Mutating a minibinder against a DUF1574 family protein

The target was a DUF1574 family protein from Parabacteroides goldsteinii.

Target sequence: LETCHRNMIRRWVLSLHKIIQFCEDKQIQLILVTTPTWHSYYEHLDKHQLDQLLSTAKELDNNHENVFYFNFLKDDRFNDNDFKDGDHLSEDGAEKFTKILKDSIKHKLDIEL

Starting binder: NSEVFNESDLEGDTLIILLPQKVERIEVDGEPKYRVTGTAINENGKEFTIIYIDDVDEEDLDQ

Here is the predicted structure of the unmutated complex.
């Protein structure tokens, strides 16, 4: 079981590297985002695996000029009313998240989405 | 290794990927594979799915 979870984390990290290469080849700005719905995922992984994912995303930002990472995992602008089943954003919550994300990207990267 | 997405969904010079991606073990023609599925958003706010199929390496088989 532990080995299975570690292999899953390794697979999505590997897929990120392939996506990064694709974006570099096409001169696309890649933005990695951890959404507020991460709580349900967090509850199913141990803290080491979560820390590994978050640190990997941060490292990709640091090591690739075309990669930036935004972490909204525990962003306190979101409350229970923003989720439809406790784990996933409602329609209103997703609209709020989209506005927050666009503002963050514009502020940090000067990219208008 | 393969990627499955419609390139017409990739509009503009910016791509957003929501983390974490979903990982499933599947079988293709009798061989175990990983299917990695992610939600992506293009510059115009359009949400689409990226799918990546990857091999199960020997380290995974030694569990």
């Amino acid at each position: 079981l532990e080995t299975c979870h570690r292999n899953m984390i390794r697979r999505w990290v590997l897929s990120l590297h392939k996506i990064i290469q694709f974006c570099e080849d096409k001169q696309i700005q890649l933005i990695l985002v951890t959404t507020p719905t991460w709580h349900s995922y967090y509850e199913h992984l141990d803290k080491h695996q979560l820390d590994q994912l978050l640190s990997t995303a941060k490292e990709l930002d640091n090591n690739h000029e075309n990669v930036f990472y935004f972490n909204f995992l525990k962003d306190d602008r979101f409350n229970d009313n923003d989720f439809k089943d406790g784990d996933h954003l409602s329609e209103d919550g997703a609209e709020k998240f989209t506005k927050i994300l666009k503002d963050s990207i514009k502020h940090k990267l000067d990219i208008e989405l | 290794n393969s990627e499955v997405f419609n390139e017409s969904d990739l509009e503009g010079d910016t791509l957003i990927i929501l983390l974490p991606q979903k990982v499933e073990r599947i079988e293709v023609d009798g061989e175990p594979k990983y299917r990695v599925t992610g939600t992506a958003i293009n510059e115009n706010g359009k949400e689409f799915t990226i799918i990546y199929i990857d091999d199960v390496d020997e380290e995974d088989l030694d569990q």

None of these binders was made or tested; all structures and binding effects were predictions.

The first step mutated the binder from T to R at position 14 and E to L at position 43. T14, in the second strand, lay against target I31, while loop residue E43 grazed target L113. According to the prediction, the variant bound far worse than the starting design, which remained the baseline. It could not be placed reliably on the target, so contacts offered no explanation.

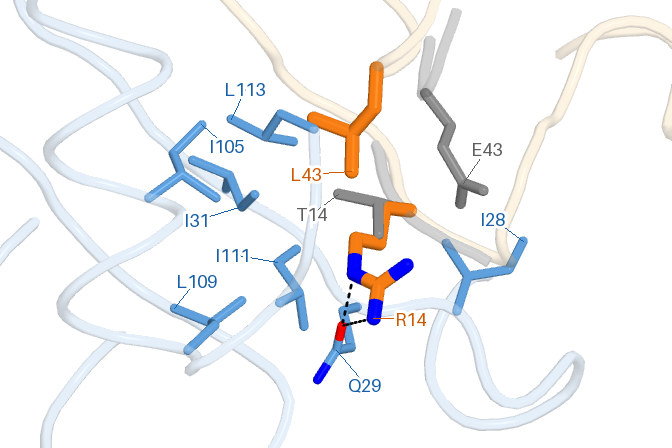
T to R at position 14 and E to L at position 43 near target I31 and L113, with old side chains gray, new ones orange and target residues blue. Throughout, dashed lines are the polar contacts of just the one model drawn; the discussion ignores those that don't recur across predictions.

Next came L to G at position 15 and P to I at position 20. L15 made backbone hydrogen bonds with target Q29 and I31 and touched L30; loop residue P20 met target W12. Carrying both mutations, the binder was greatly impaired in predicted binding. No reliable complex emerged, though a flexible glycine and the loss of a rigid proline could each have disturbed this segment.

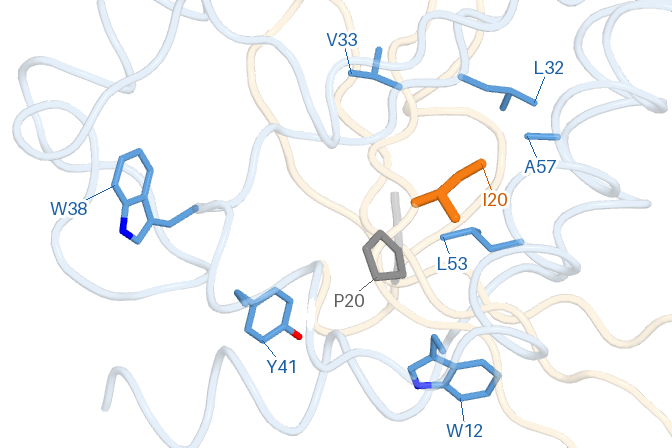
P to I at position 20, near target W12, W38 and Y41.

The third step combined L to A at position 10 with G to H at position 38. Loop residue L10 rested on target F22, and G38, in the fourth strand, had no stable partner. The calculation suggested better binding, and the pair entered the baseline. A10 still touched F22, while H38 hydrogen-bonded to target S15 and lay against I19. Histidine plausibly filled a gap, although neither mutation was tried alone.

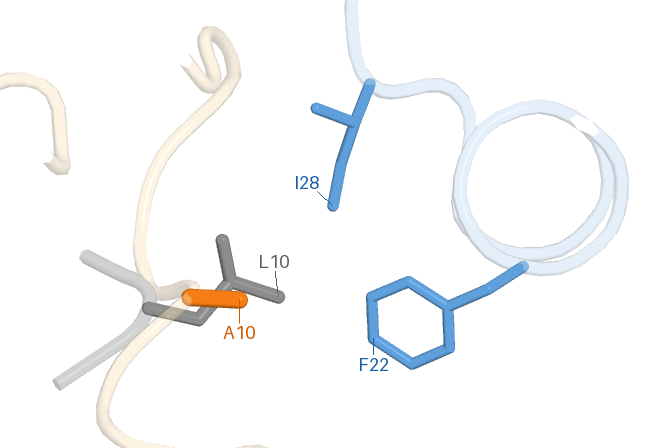
L to A at position 10, near target F22 and I28.

E to M at position 43 replaced the glutamate that brushed target L113. Predicted recognition of the target was about the same, and the mutation was not kept. M43 only skimmed target I111, E112 and L113, probably too lightly to matter.

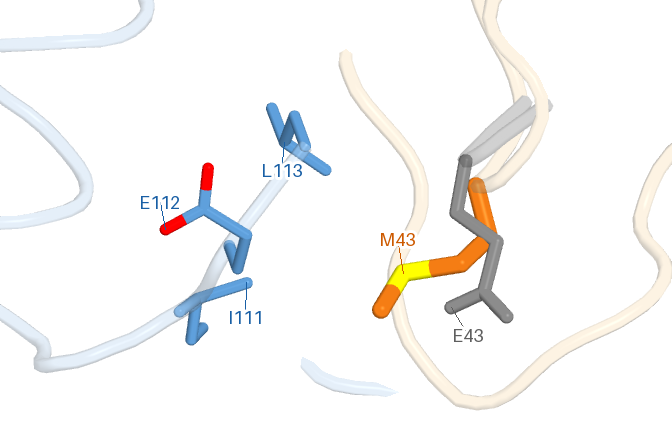
E to M at position 43, near target I111, E112 and L113.

F to Y at position 5 added a hydroxyl to a first-strand ring resting on target F22. The computed strength of binding grew, and Y5 joined the baseline. The contacts did not explain why: Y5 had no lasting partner, and binder L19 lost touch with target L16.

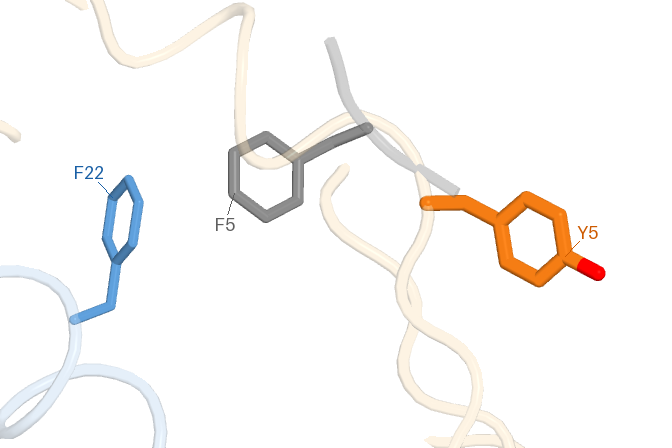
F to Y at position 5, near target F22.

E to I at position 3 altered a first-strand residue with no regular target contact. The modelled outcome was a loss of binding. I3 and Y5 both reached target F22, but binder E7 left it, and binder S2 lost a hydrogen bond to target K18. The new packing may not have repaid what it displaced.

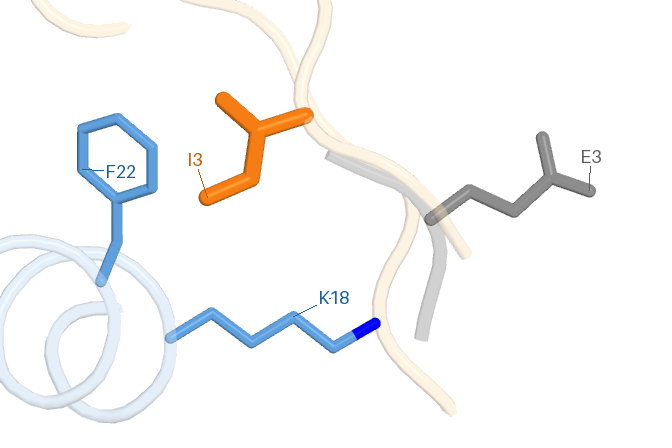
E to I at position 3, near target K18 and F22, with the old binder laid onto the new pose.

The seventh step made two loop mutations, L to Y at position 19 and D to E at position 57. L19 touched target W12 and V33, and D57 formed salt bridges with target R10 and R11. The variant was predicted to bind worse than the baseline. Y19 reached target L16, L53, A57 and Y69, but binder L18 lost its packing and E57 scarcely reached the arginines. Either the bulky ring or the longer acid could have been responsible.

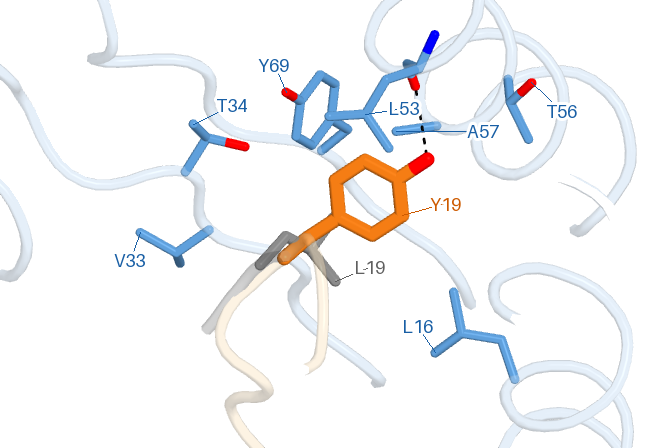
L to Y at position 19, near target L16, L53, A57 and Y69.

D to S at position 13 came with D to A at position 57. Loop residue D13 bonded to target Q29 through its backbone, while D57 paired with the two arginines. With these mutations, expected binding was severely impaired. S13 kept the backbone bond, but binder A57 held on to nothing, making the lost salt bridges the likelier cause.

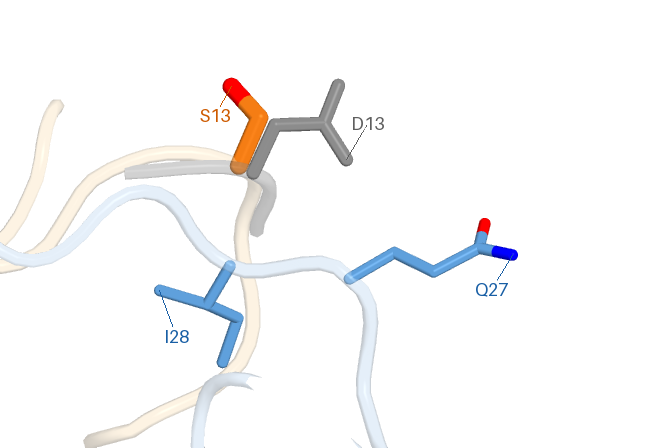
D to S at position 13, near target Q27 and I28.

D to W at position 60 replaced a helix residue that touched target N7 and formed a salt bridge with R11. Modelling suggested poorer binding. W60 only grazed R11, and a large neutral ring presumably could not substitute for the charge pair.

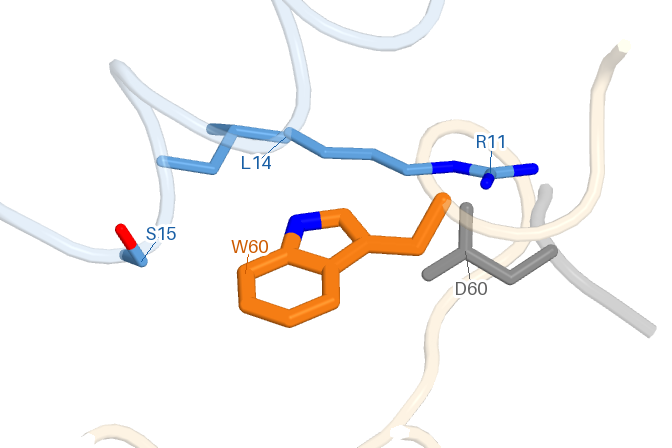
D to W at position 60, near target R11, L14 and S15, with the old binder laid onto the new pose.

The tenth step paired I to E at position 17 with P to A at position 20. I17 lay against target I19 and L32 and shared backbone bonds with I31 and V33; in this baseline, P20 rested on target W38 and Y41. Predicted recognition was far poorer. The binder sat differently, with E17 bridging to target R11 and A20 disengaged. A charge probably suited the original hydrophobic site badly, though losing proline may also have contributed.

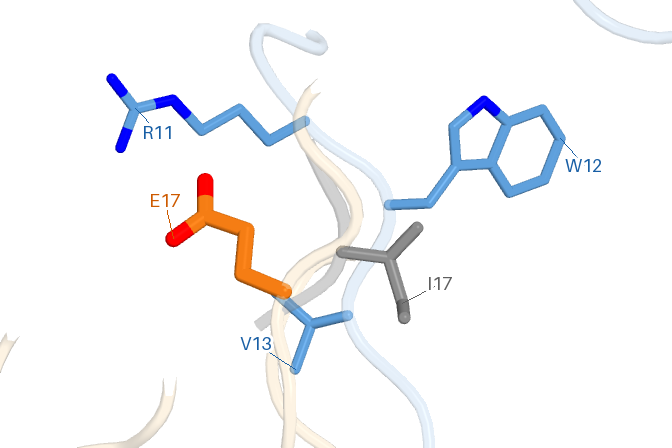
I to E at position 17, near target R11 and W12, with the old binder laid onto the new pose.

L to D at position 15 and P to I at position 20 then replaced the side chains lying on target L30 and on W38 and Y41, respectively. Computed binding strength shrank sharply. The binder again shifted: D15 kept its backbone bond to target Q29 but lost the one to I31, and I20 met target V33. Aspartate, charged and poor at forming strands, may have loosened the strand pairing.

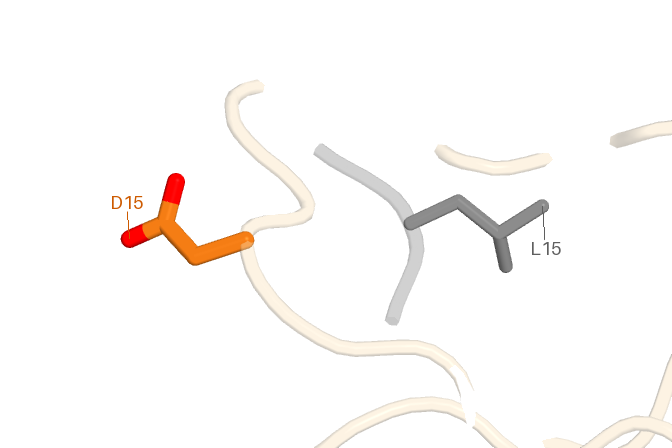
L to D at position 15, with the old binder laid onto the new pose and no target residue close enough to draw.

Y to F at position 34 removed the hydroxyl from a fourth-strand ring lying against target R11. The predicted outcome was essentially no change, and the baseline kept tyrosine. F34 also lay against R11, suggesting that the ring alone sufficed.

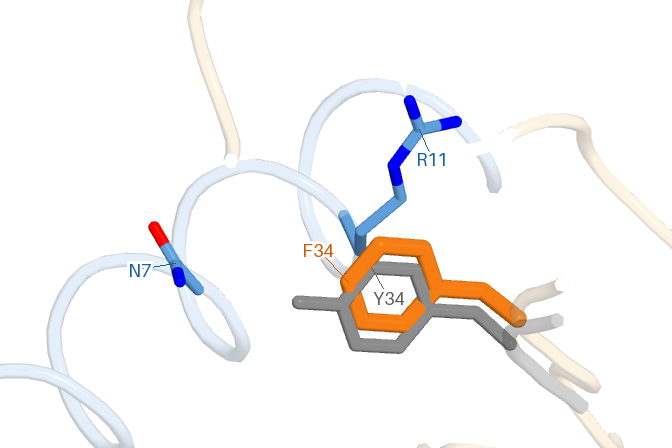
Y to F at position 34, near target N7 and R11.

The next mutations were I to T at position 16 and P to K at position 20. Strand residue I16 contacted target I31 and L113, and P20 sat on target W38 and Y41. By the prediction, this variant bound far worse. T16 retained only I31, and K20 traded the aromatic packing for a backbone hydrogen bond to target W12. Both polar replacements may have cost hydrophobic contact.

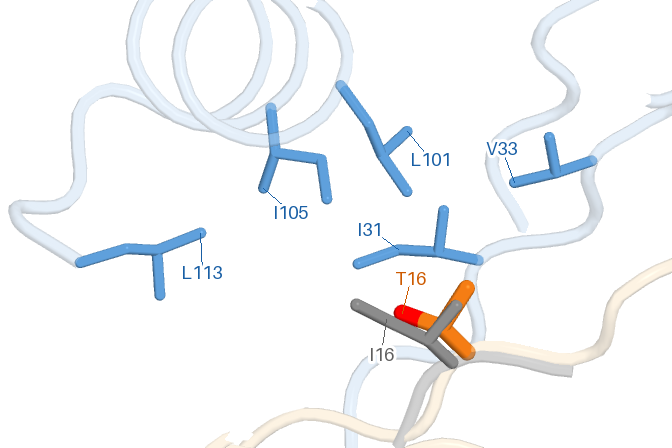
I to T at position 16, near target I31, V33 and L113.

Q to G at position 21 was combined with D to E at position 60. Loop residue Q21 hydrogen-bonded to target W12 and S15, and D60 engaged target N7 and R11. Carrying the pair, the binder improved in predicted binding and became the baseline. E60 kept the salt bridge and added a hydrogen bond to N7. G21 had no stable partner, but the backbone of neighbouring P20 now bonded to W12. The longer acid, a more flexible loop or both might have helped.

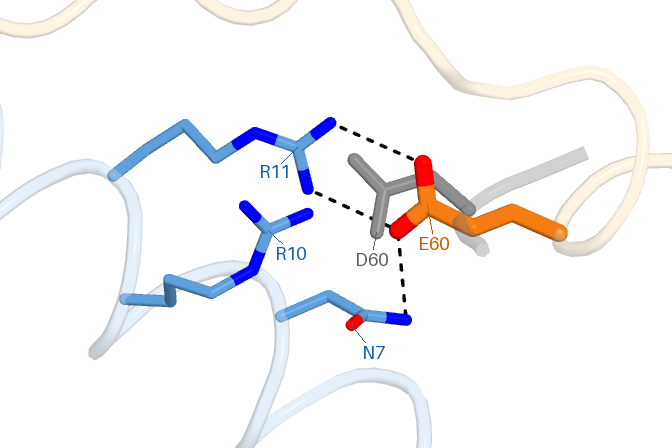
D to E at position 60, near target N7, R10 and R11.

The fifteenth step introduced L to F at position 19 and Y to F at position 34. L19 now touched target L16, L32, V33 and Y69, and Y34 touched target M8 and R11. The calculation pointed to much poorer binding. F19 added target W12, L53 and A57, but F34 lost M8, and binder P20 and H38 lost hydrogen bonds. Since F34 alone had been neutral on the previous baseline, crowding at position 19 seemed the likelier cause.

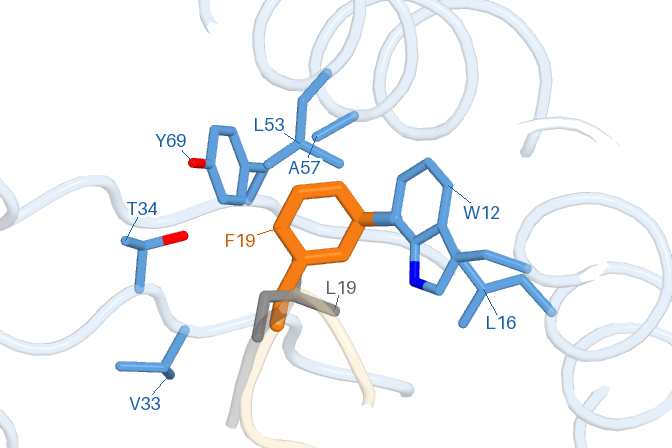
L to F at position 19, near target W12, L16, L53 and Y69.

E to I at position 3 returned alongside A to L at position 10. E3 lacked a steady partner, and A10 touched target F22. Modelled recognition was about unchanged, and neither mutation was kept. I3 took over target K18 from binder V4, while L10 stayed on F22, so the gains and losses may have cancelled.

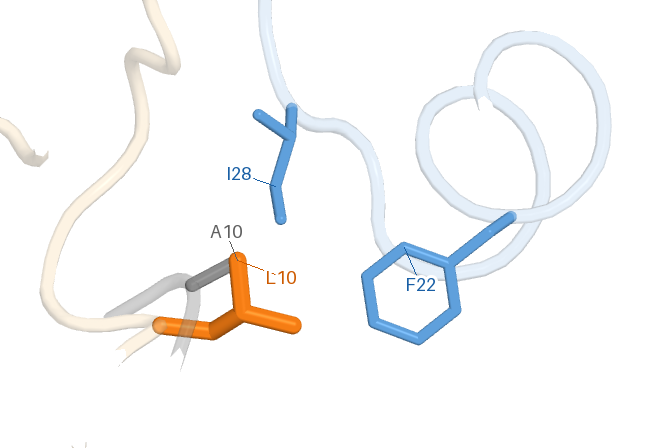
A to L at position 10, near target F22 and I28.

L to V at position 15 was tried with H to Y at position 38. L15 lay on target L30; H38 hydrogen-bonded to target S15 and touched L16 and I19. The predicted result was a loss of binding. V15 kept the strand pairing and added target I28, and Y38 added target W12, but binder V4 and A10 lost their contacts. The larger ring or the branched valine may have altered the fit.

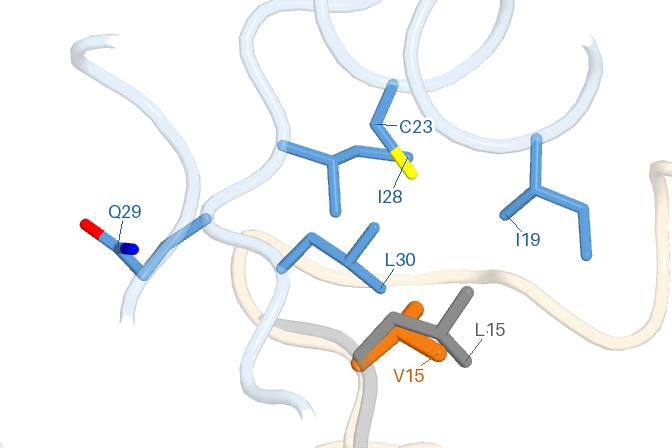
L to V at position 15, near target I28, Q29 and L30.

The best design came from the fourteenth step and was predicted to bind far better than the start. It carried F to Y at position 5, L to A at 10, Q to G at 21, G to H at 38 and D to E at 60.

Final binder: NSEVYNESDAEGDTLIILLPGKVERIEVDGEPKYRVTHTAINENGKEFTIIYIDDVDEEELDQ

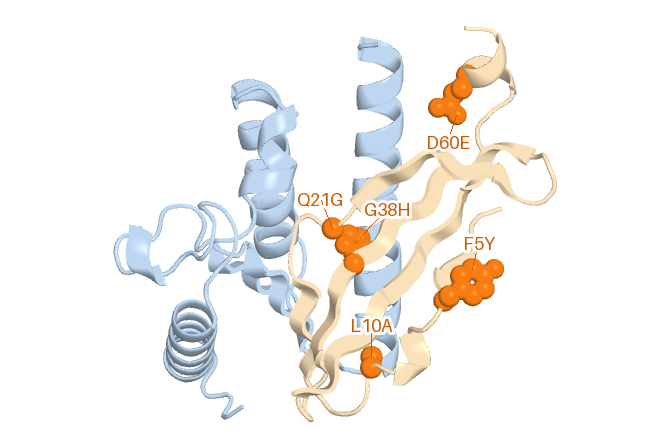
The final complex, with the target pale blue, the binder pale orange and side chains that differ from the start as orange spheres.

Overall, the predictions favored backbone pairing between binder residues 13 to 19 and the target strand from Q29 to V33, supported by hydrophobic side chains at binder positions 15 to 19 and proline at 20. They also favored acids facing target R10 and R11, with aspartate at 57 and glutamate or aspartate at 60. The best design placed binder H38 against target S15 and an aromatic ring at 34 against R11; tyrosine at 5 helped for unclear reasons.

The predictions disfavored variants with glycine, polar or charged residues at 15 to 17, aromatic rings at 19, neutral residues at 57 or 60, or no proline at 20, although most of that evidence came from paired mutations. Extra contacts alone were a poor guide to predicted binding when existing ones were lost in exchange.